The site on the endoribonuclease YbeY from Bacillus subtilis poses a problem of mixed chemistry. Acidic side chains lie among hydrophobic ones across strands, helices and a long loop, so a binder must cover nonpolar surface without stranding carboxylates. Every structure and outcome here is computed rather than measured.

The target sequence: MSLLIDIVDETGSVSEEMLKEVENLLQFAAEREGVQDQAEVSVTIVSNDDIHQINKEYRGKDAPTDVISFALEEEGEGEIEIVGAEMPPVLGDIIISADRTREQAEEYNHSFKRELGFLAVHGFLHLLGYDHMTKEEEEEMFTKQKELLDAYGLKRS

The starting 93-residue minibinder: EKKYKATLEKAFEFGGTILEYYRIEFNSEDLKDNILDEEEREELFEAVEELKEEAEAETGLKVSSIAIYRLYAKRNDDGSLSFYAKLRFRLRR

Modelled complex:
Amino acid sequence: MSLLIDIVDETGSVSEEMLKEVENLLQFAAEREGVQDQAEVSVTIVSNDDIHQINKEYRGKDAPTDVISFALEEEGEGEIEIVGAEMPPVLGDIIISADRTREQAEEYNHSFKRELGFLAVHGFLHLLGYDHMTKEEEEEMFTKQKELLDAYGLKRS
Amino acid sequence: EKKYKATLEKAFEFGGTILEYYRIEFNSEDLKDNILDEEEREELFEAVEELKEEAEAETGLKVSSIAIYRLYAKRNDDGSLSFYAKLRFRLRR
Repeated sequence: MSLLIDIVDETGSVSEEMLKEVENLLQFAAEREGVQDQAEVSVTIVSNDDIHQINKEYRGKDAPTDVISFALEEEGEGEIEIVGAEMPPVLGDIIISADRTREQAEEYNHSFKRELGFLAVHGFLHLLGYDHMTKEEEEEMFTKQKELLDAYGLKRS
Repeated sequence: EKKYKATLEKAFEFGGTILEYYRIEFNSEDLKDNILDEEEREELFEAVEELKEEAEAETGLKVSSIAIYRLYAKRNDDGSLSFYAKLRFRLRR
């Protein structure tokens, strides 16, 4: 019991079993990345129209996207940490487009489950501070995502 | 007179869900340094509950989860400390 995950499907198109698989995958990823016990993350699955609007408002990009992460543990200038109120970190929120997941699953010849898992891990790694601003960072992150998915599959079989 | 000021920093609405992100600033003069005592903790939870009720009344939705994701203080120009909390509500039918 290491990660607190709040997961919701707003589209009604993802089964409860699939949502549980995503939850289990993120638990596995958190354990391998050494995430603090009781750290919290939320995942919301939405339509292309919804994520398009969020992408426009949050990132200034007037286009749909596959996943958006809202990192919540950012220290501001001049902020003084409160002592004696130890709280596990709240990593942030992950928003995933079910529509883009289906499109990308078909495009890459992946199952919907594998693509959804890939996007969930992608968003999660961003909340942990992974970045892909350079080609090297992009390759490192992609490799990490693939390793987590492969390792999770091996442990289940 | 409220003991806090709440600012809605951002909100996203999609499907039947609203995510609301607040910053709460407390006007506590009992915060001697960056240590939170029991009275201040009670004030925090009371403020969160009041804000939750207001959000539910305004949206017609229920708060299904609350995350208090940042607690911090800032030194004011006069040397006193202001206490802040950041939180996120998820509201759904």

Replacements are always in the binder, and each round modifies the working design, the best so far.

## Round 1: Lys74Arg

Lys74Arg appears inconsequential for predicted binding and is not kept. On the binder's third strand, lysine rests against target Gly78 and Glu79, whereas arginine hydrogen-bonds to the backbone of target Glu77, perhaps an even trade.

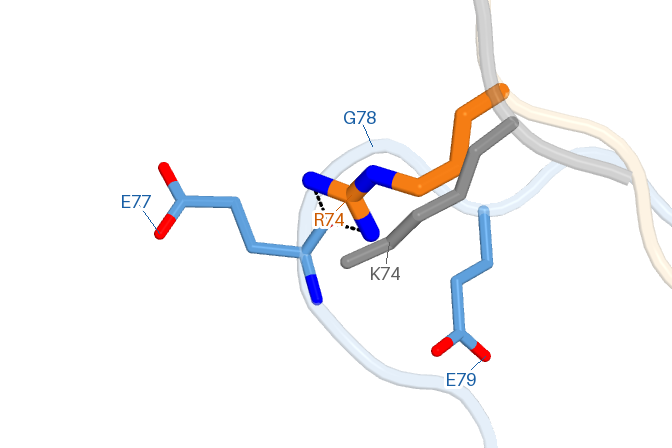
Lys74Arg beside target Glu77, Gly78 and Glu79, with the old side chain gray, the new one orange and target residues blue. The close-ups each come from a single predicted structure, whose polar contacts are dashed; the description keeps to bonds found in a majority of the models.

## Round 2: Ser65Arg

Ser65Arg is predicted to be a stronger binder and becomes the working design. This third-strand serine hydrogen-bonds to target Asp6; arginine lies against Asp6 and reaches target Glu40 to form a salt bridge. Binder Arg88 also gains a bridge to Glu40. A long cation plausibly suits these neighboring acids.

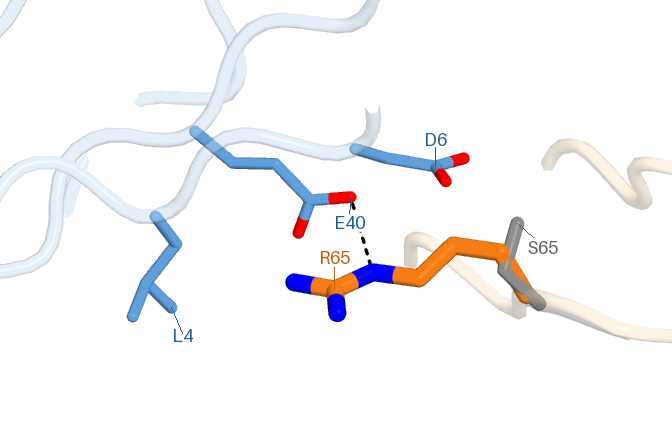
Ser65Arg with target Leu4, Asp6 and Glu40.

## Round 3: Asn34Tyr/Tyr72His

The Asn34Tyr/Tyr72His variant's modelled binding underperforms the working design, so it is dropped. In a binder loop, tyrosine loses asparagine's hydrogen bond to the backbone of target Glu81. On the third strand, histidine touches more of the target loop and hydrogen-bonds to its Glu79, but binder Arg70 loses its salt bridge there. Either loss could outweigh the added contact.

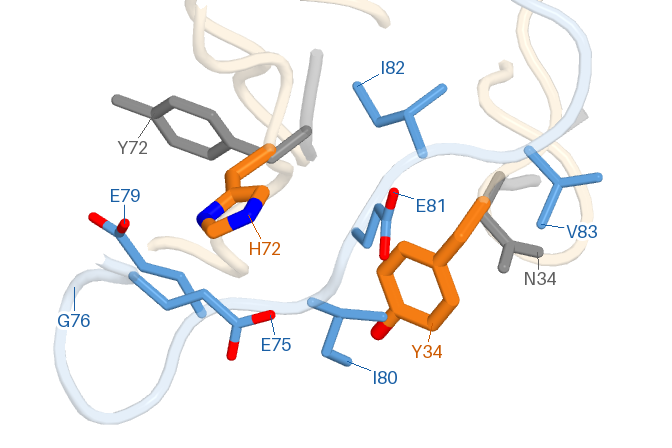
Asn34Tyr/Tyr72His along the target loop from Glu75 to Val83.

## Round 4: Leu71His/Arg90Lys

In simulations, Leu71His/Arg90Lys is predicted to bind far less favorably and is discarded. Histidine adds a hydrogen bond to the backbone of target Ala85, but puts a polar ring against target Ile82 and Met87, where leucine seems the natural fit. On the fourth strand, lysine preserves arginine's salt bridge to target Asp6 but loses its packing against Asp6 and Val8. Either replacement could be responsible.

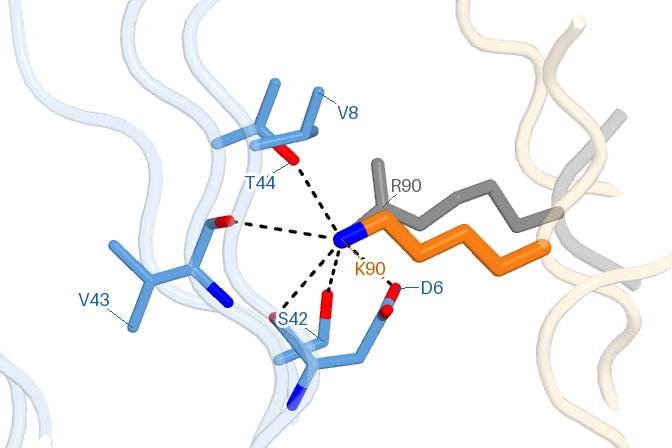
Arg90Lys with target Asp6, Val8, Ser42 and Thr44.

## Round 5: Phe12Tyr/Ala73Leu

Phe12Tyr/Ala73Leu appears neutral for computed binding and is left behind. Either first-strand ring contacts target Tyr58 and Phe70. Leucine retains alanine's main-chain hydrogen bond with target Ile80 and adds contact with target Ile82, to no evident advantage.

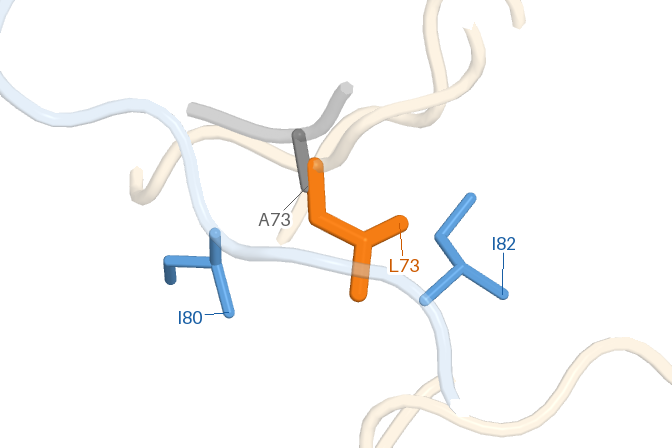
Ala73Leu with target Ile80 and Ile82.

## Round 6: Gly16Asn/Leu19Trp

Gly16Asn/Leu19Trp is expected to be about as effective a binder, so the working design stands. The binder loop loses its backbone hydrogen bond from position 16 to target Glu10, which asparagine only grazes. On the second strand, tryptophan exchanges leucine's contact with target Asp93 for Ser42. New first-strand contacts with target Ile54 and Tyr58 may compensate.

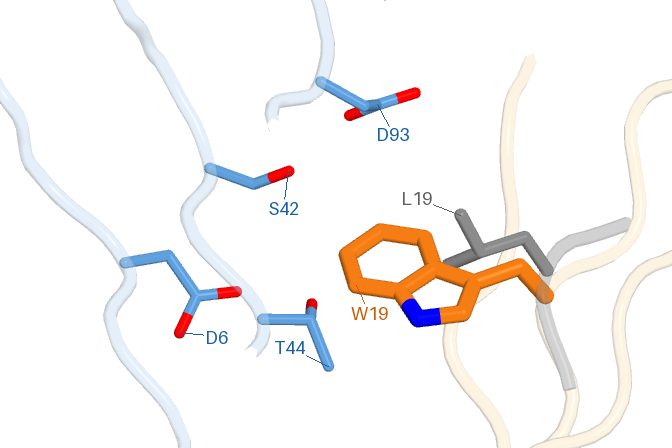
Leu19Trp with target Asp6, Ser42, Thr44 and Asp93.

## Round 7: Arg65Ile/Ala67Leu

The Arg65Ile/Ala67Leu variant's predicted binding falls far short of the working design, and it is dropped. Isoleucine still touches target Asp6, but the salt bridges from binder positions 65 and 88 to target Glu40 disappear. Leucine keeps alanine's contact with target Val90 and also meets Glu40. That carboxylate now has hydrocarbon in place of countercharge, a likely penalty, though the replacements' shares are unresolved.

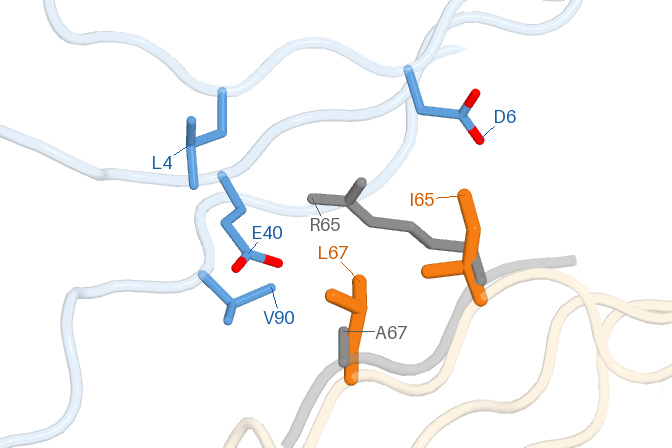
Arg65Ile/Ala67Leu with target Leu4, Asp6, Glu40 and Val90.

## Round 8: Gly16Asn/Lys74Arg

In simulations, Gly16Asn/Lys74Arg is predicted to bind more favorably and is carried forward. Asparagine this time preserves the backbone hydrogen bond to target Glu10. Where lysine only brushes the target loop, arginine bonds to the Glu77 backbone and rests on Gly78. Binder Lys10 and Phe12 also gain contact with target Tyr58 and Ile54, respectively. Both replacements appeared earlier in neutral variants, so the gain may depend on context, and neither can claim it alone.

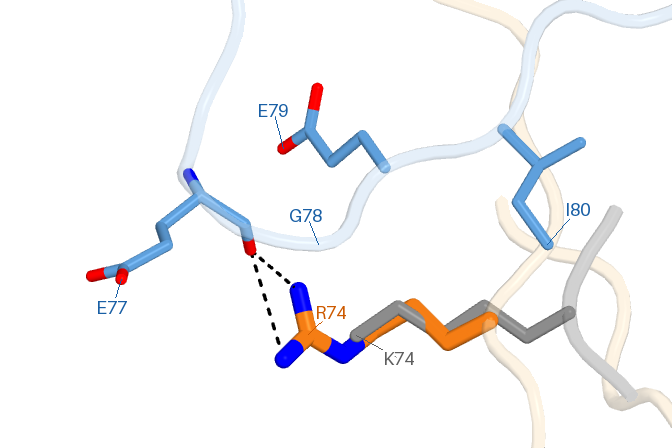
Lys74Arg with target Glu77, Gly78, Glu79 and Ile80.

## Round 9: Arg65Asp/Phe83Tyr

Arg65Asp/Phe83Tyr appears strongly detrimental to predicted binding and is discarded. Aspartate puts a negative charge beside target Glu40, which loses its salt bridges to binder positions 65 and 88. On the fourth strand, tyrosine contacts target Ile82 as phenylalanine does. Repulsion is the likelier explanation, although the added hydroxyl is not tested separately.

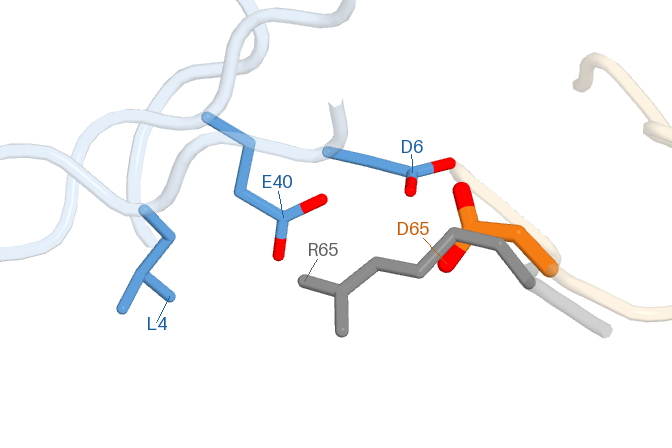
Arg65Asp with target Leu4, Asp6 and Glu40.

## Round 10: Tyr21Ala/Arg92Ala

Tyr21Ala/Arg92Ala is predicted to be a much weaker binder and is not kept. The second-strand tyrosine lies against target Leu72 and hydrogen-bonds to target Asp93, serving nonpolar and acidic neighbors at once; alanine scarcely reaches Leu72. Shortening binder Arg92 removes its contact with target Val8. Both truncations uncover surface, and their costs cannot be separated.

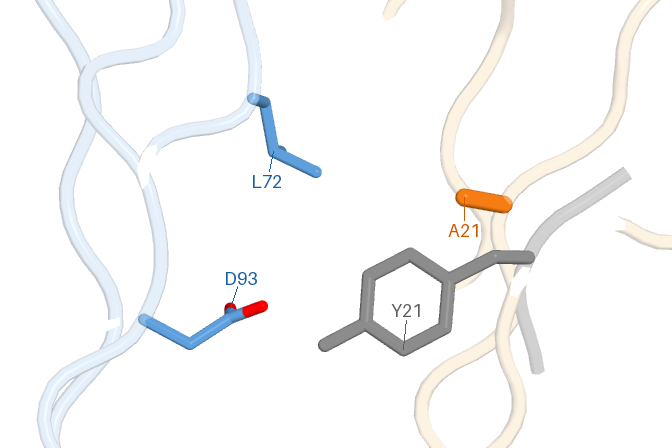
Tyr21Ala with target Leu72 and Asp93.

## Round 11: Arg74Trp/Lys86Met

The Arg74Trp/Lys86Met variant's computed binding parallels the working design, which stays unchanged. Tryptophan gives up the hydrogen bond to target Glu77 but lies across target Gly78 and Glu79. On the fourth strand, methionine loses only lysine's marginal contact with that Glu79, so there is probably little to forfeit.

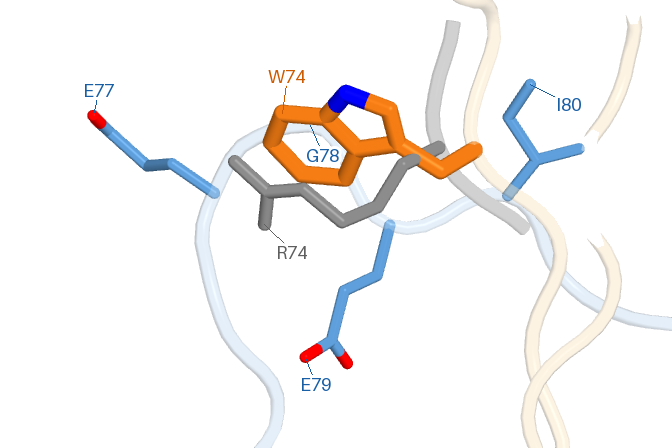
Arg74Trp with target Glu77, Gly78, Glu79 and Ile80.

## Round 12: Phe14Met/Lys86Arg

In simulations, Phe14Met/Lys86Arg is expected to bind more favorably and becomes the working design. Methionine retains the first-strand contacts with target Thr44, Val46, Ile54 and Ile95 while leaving Asp50, to which binder Gly15 regains a backbone hydrogen bond. Arginine turns lysine's glancing approach to target Glu79 into a salt bridge. Flexible packing, better charge pairing or both could explain the gain.

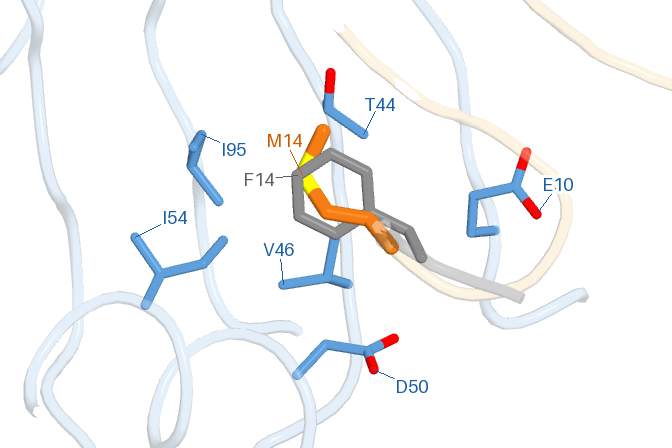
Phe14Met with target Thr44, Val46, Asp50, Ile54 and Ile95.

## Round 13: Tyr72Phe

Tyr72Phe appears to make little difference to modelled binding and is not adopted. Both rings rest against target Glu79, suggesting that the hydroxyl is dispensable.

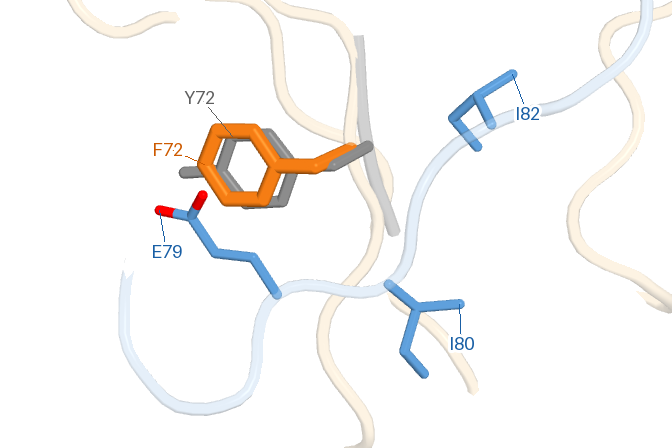
Tyr72Phe with target Glu79, Ile80 and Ile82.

## Round 14: Lys10Met/Tyr72Phe

Lys10Met/Tyr72Phe is expected to be a far weaker binder and is dropped. Since Tyr72Phe alone is neutral, suspicion falls on the first-strand methionine or the combination. Yet position 10 still touches target Tyr58, and position 72 target Glu79. Losing positive charge near an acidic target may matter, but the contacts do not explain the drop.

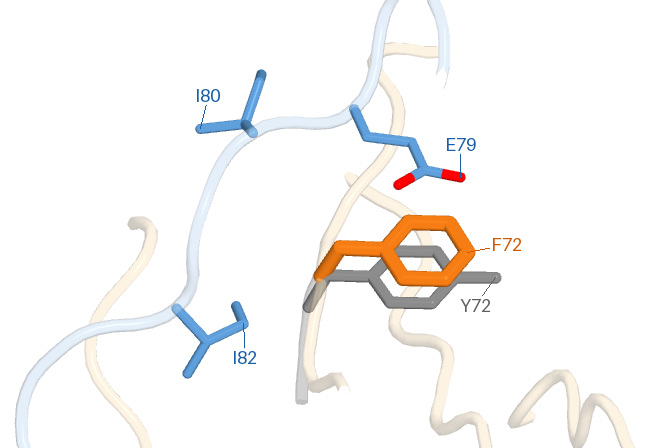
Tyr72Phe with target Glu79, Ile80 and Ile82.

## Round 15: Ile68Leu

The Ile68Leu variant's predicted binding underperforms the working design, so isoleucine stays. Both isomers touch target Met87, and the contacts offer no explanation. Isoleucine's beta branching may better support the binder's third strand.

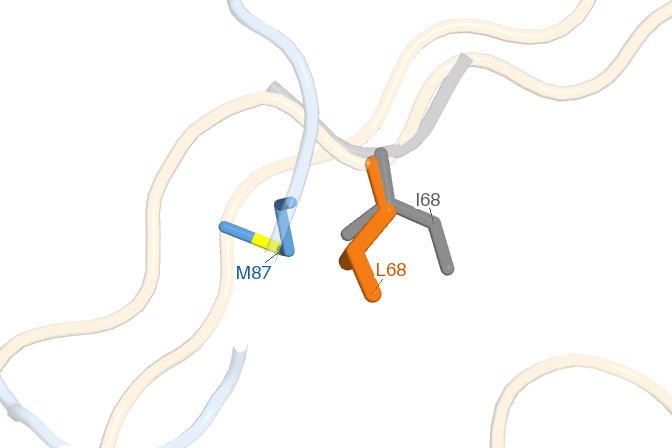
Ile68Leu with target Met87.

## What the target wants

The best design comes from round 12 and carries Phe14Met/Gly16Asn/Ser65Arg/Lys74Arg/Lys86Arg. Its interface is confidently modelled, and it is predicted to bind far better than the start.

Its sequence: EKKYKATLEKAFEMGNTILEYYRIEFNSEDLKDNILDEEEREELFEAVEELKEEAEAETGLKVSRIAIYRLYARRNDDGSLSFYARLRFRLRR

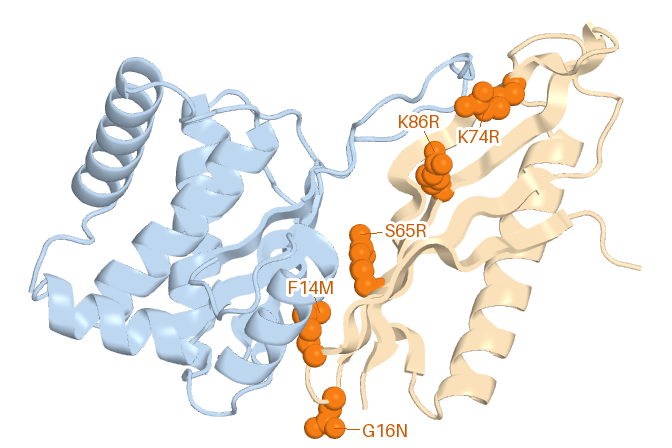
The final complex, with the target pale blue, the binder pale orange and side chains that differ from the start as orange spheres.

The predictions favor long cations facing the target's acids. The clearest case is binder Arg65 at target Glu40. Binder Arg88 also pairs with target Glu40 and Asp93, Arg90 with target Asp6, and Arg70 and Arg86 with target Glu79.

Between the charges, the favored design places binder Phe12 and Met14 on the hydrophobic patch around target Ile54, and Ile68 and Leu71 on target Met87. Binder Tyr21 spans target Leu72 and Asp93, while Asn34 and Ala73 hold the target loop through backbone hydrogen bonds. Binder position 74 tolerates varied large side chains, and position 72 either tyrosine or phenylalanine.

The models disfavor leucine at binder position 68 and probably methionine at 10. From paired replacements, they also caution against acidic or hydrophobic residues at 65, a polar ring at 71, and shortening the side chains at 21, 90 or 92.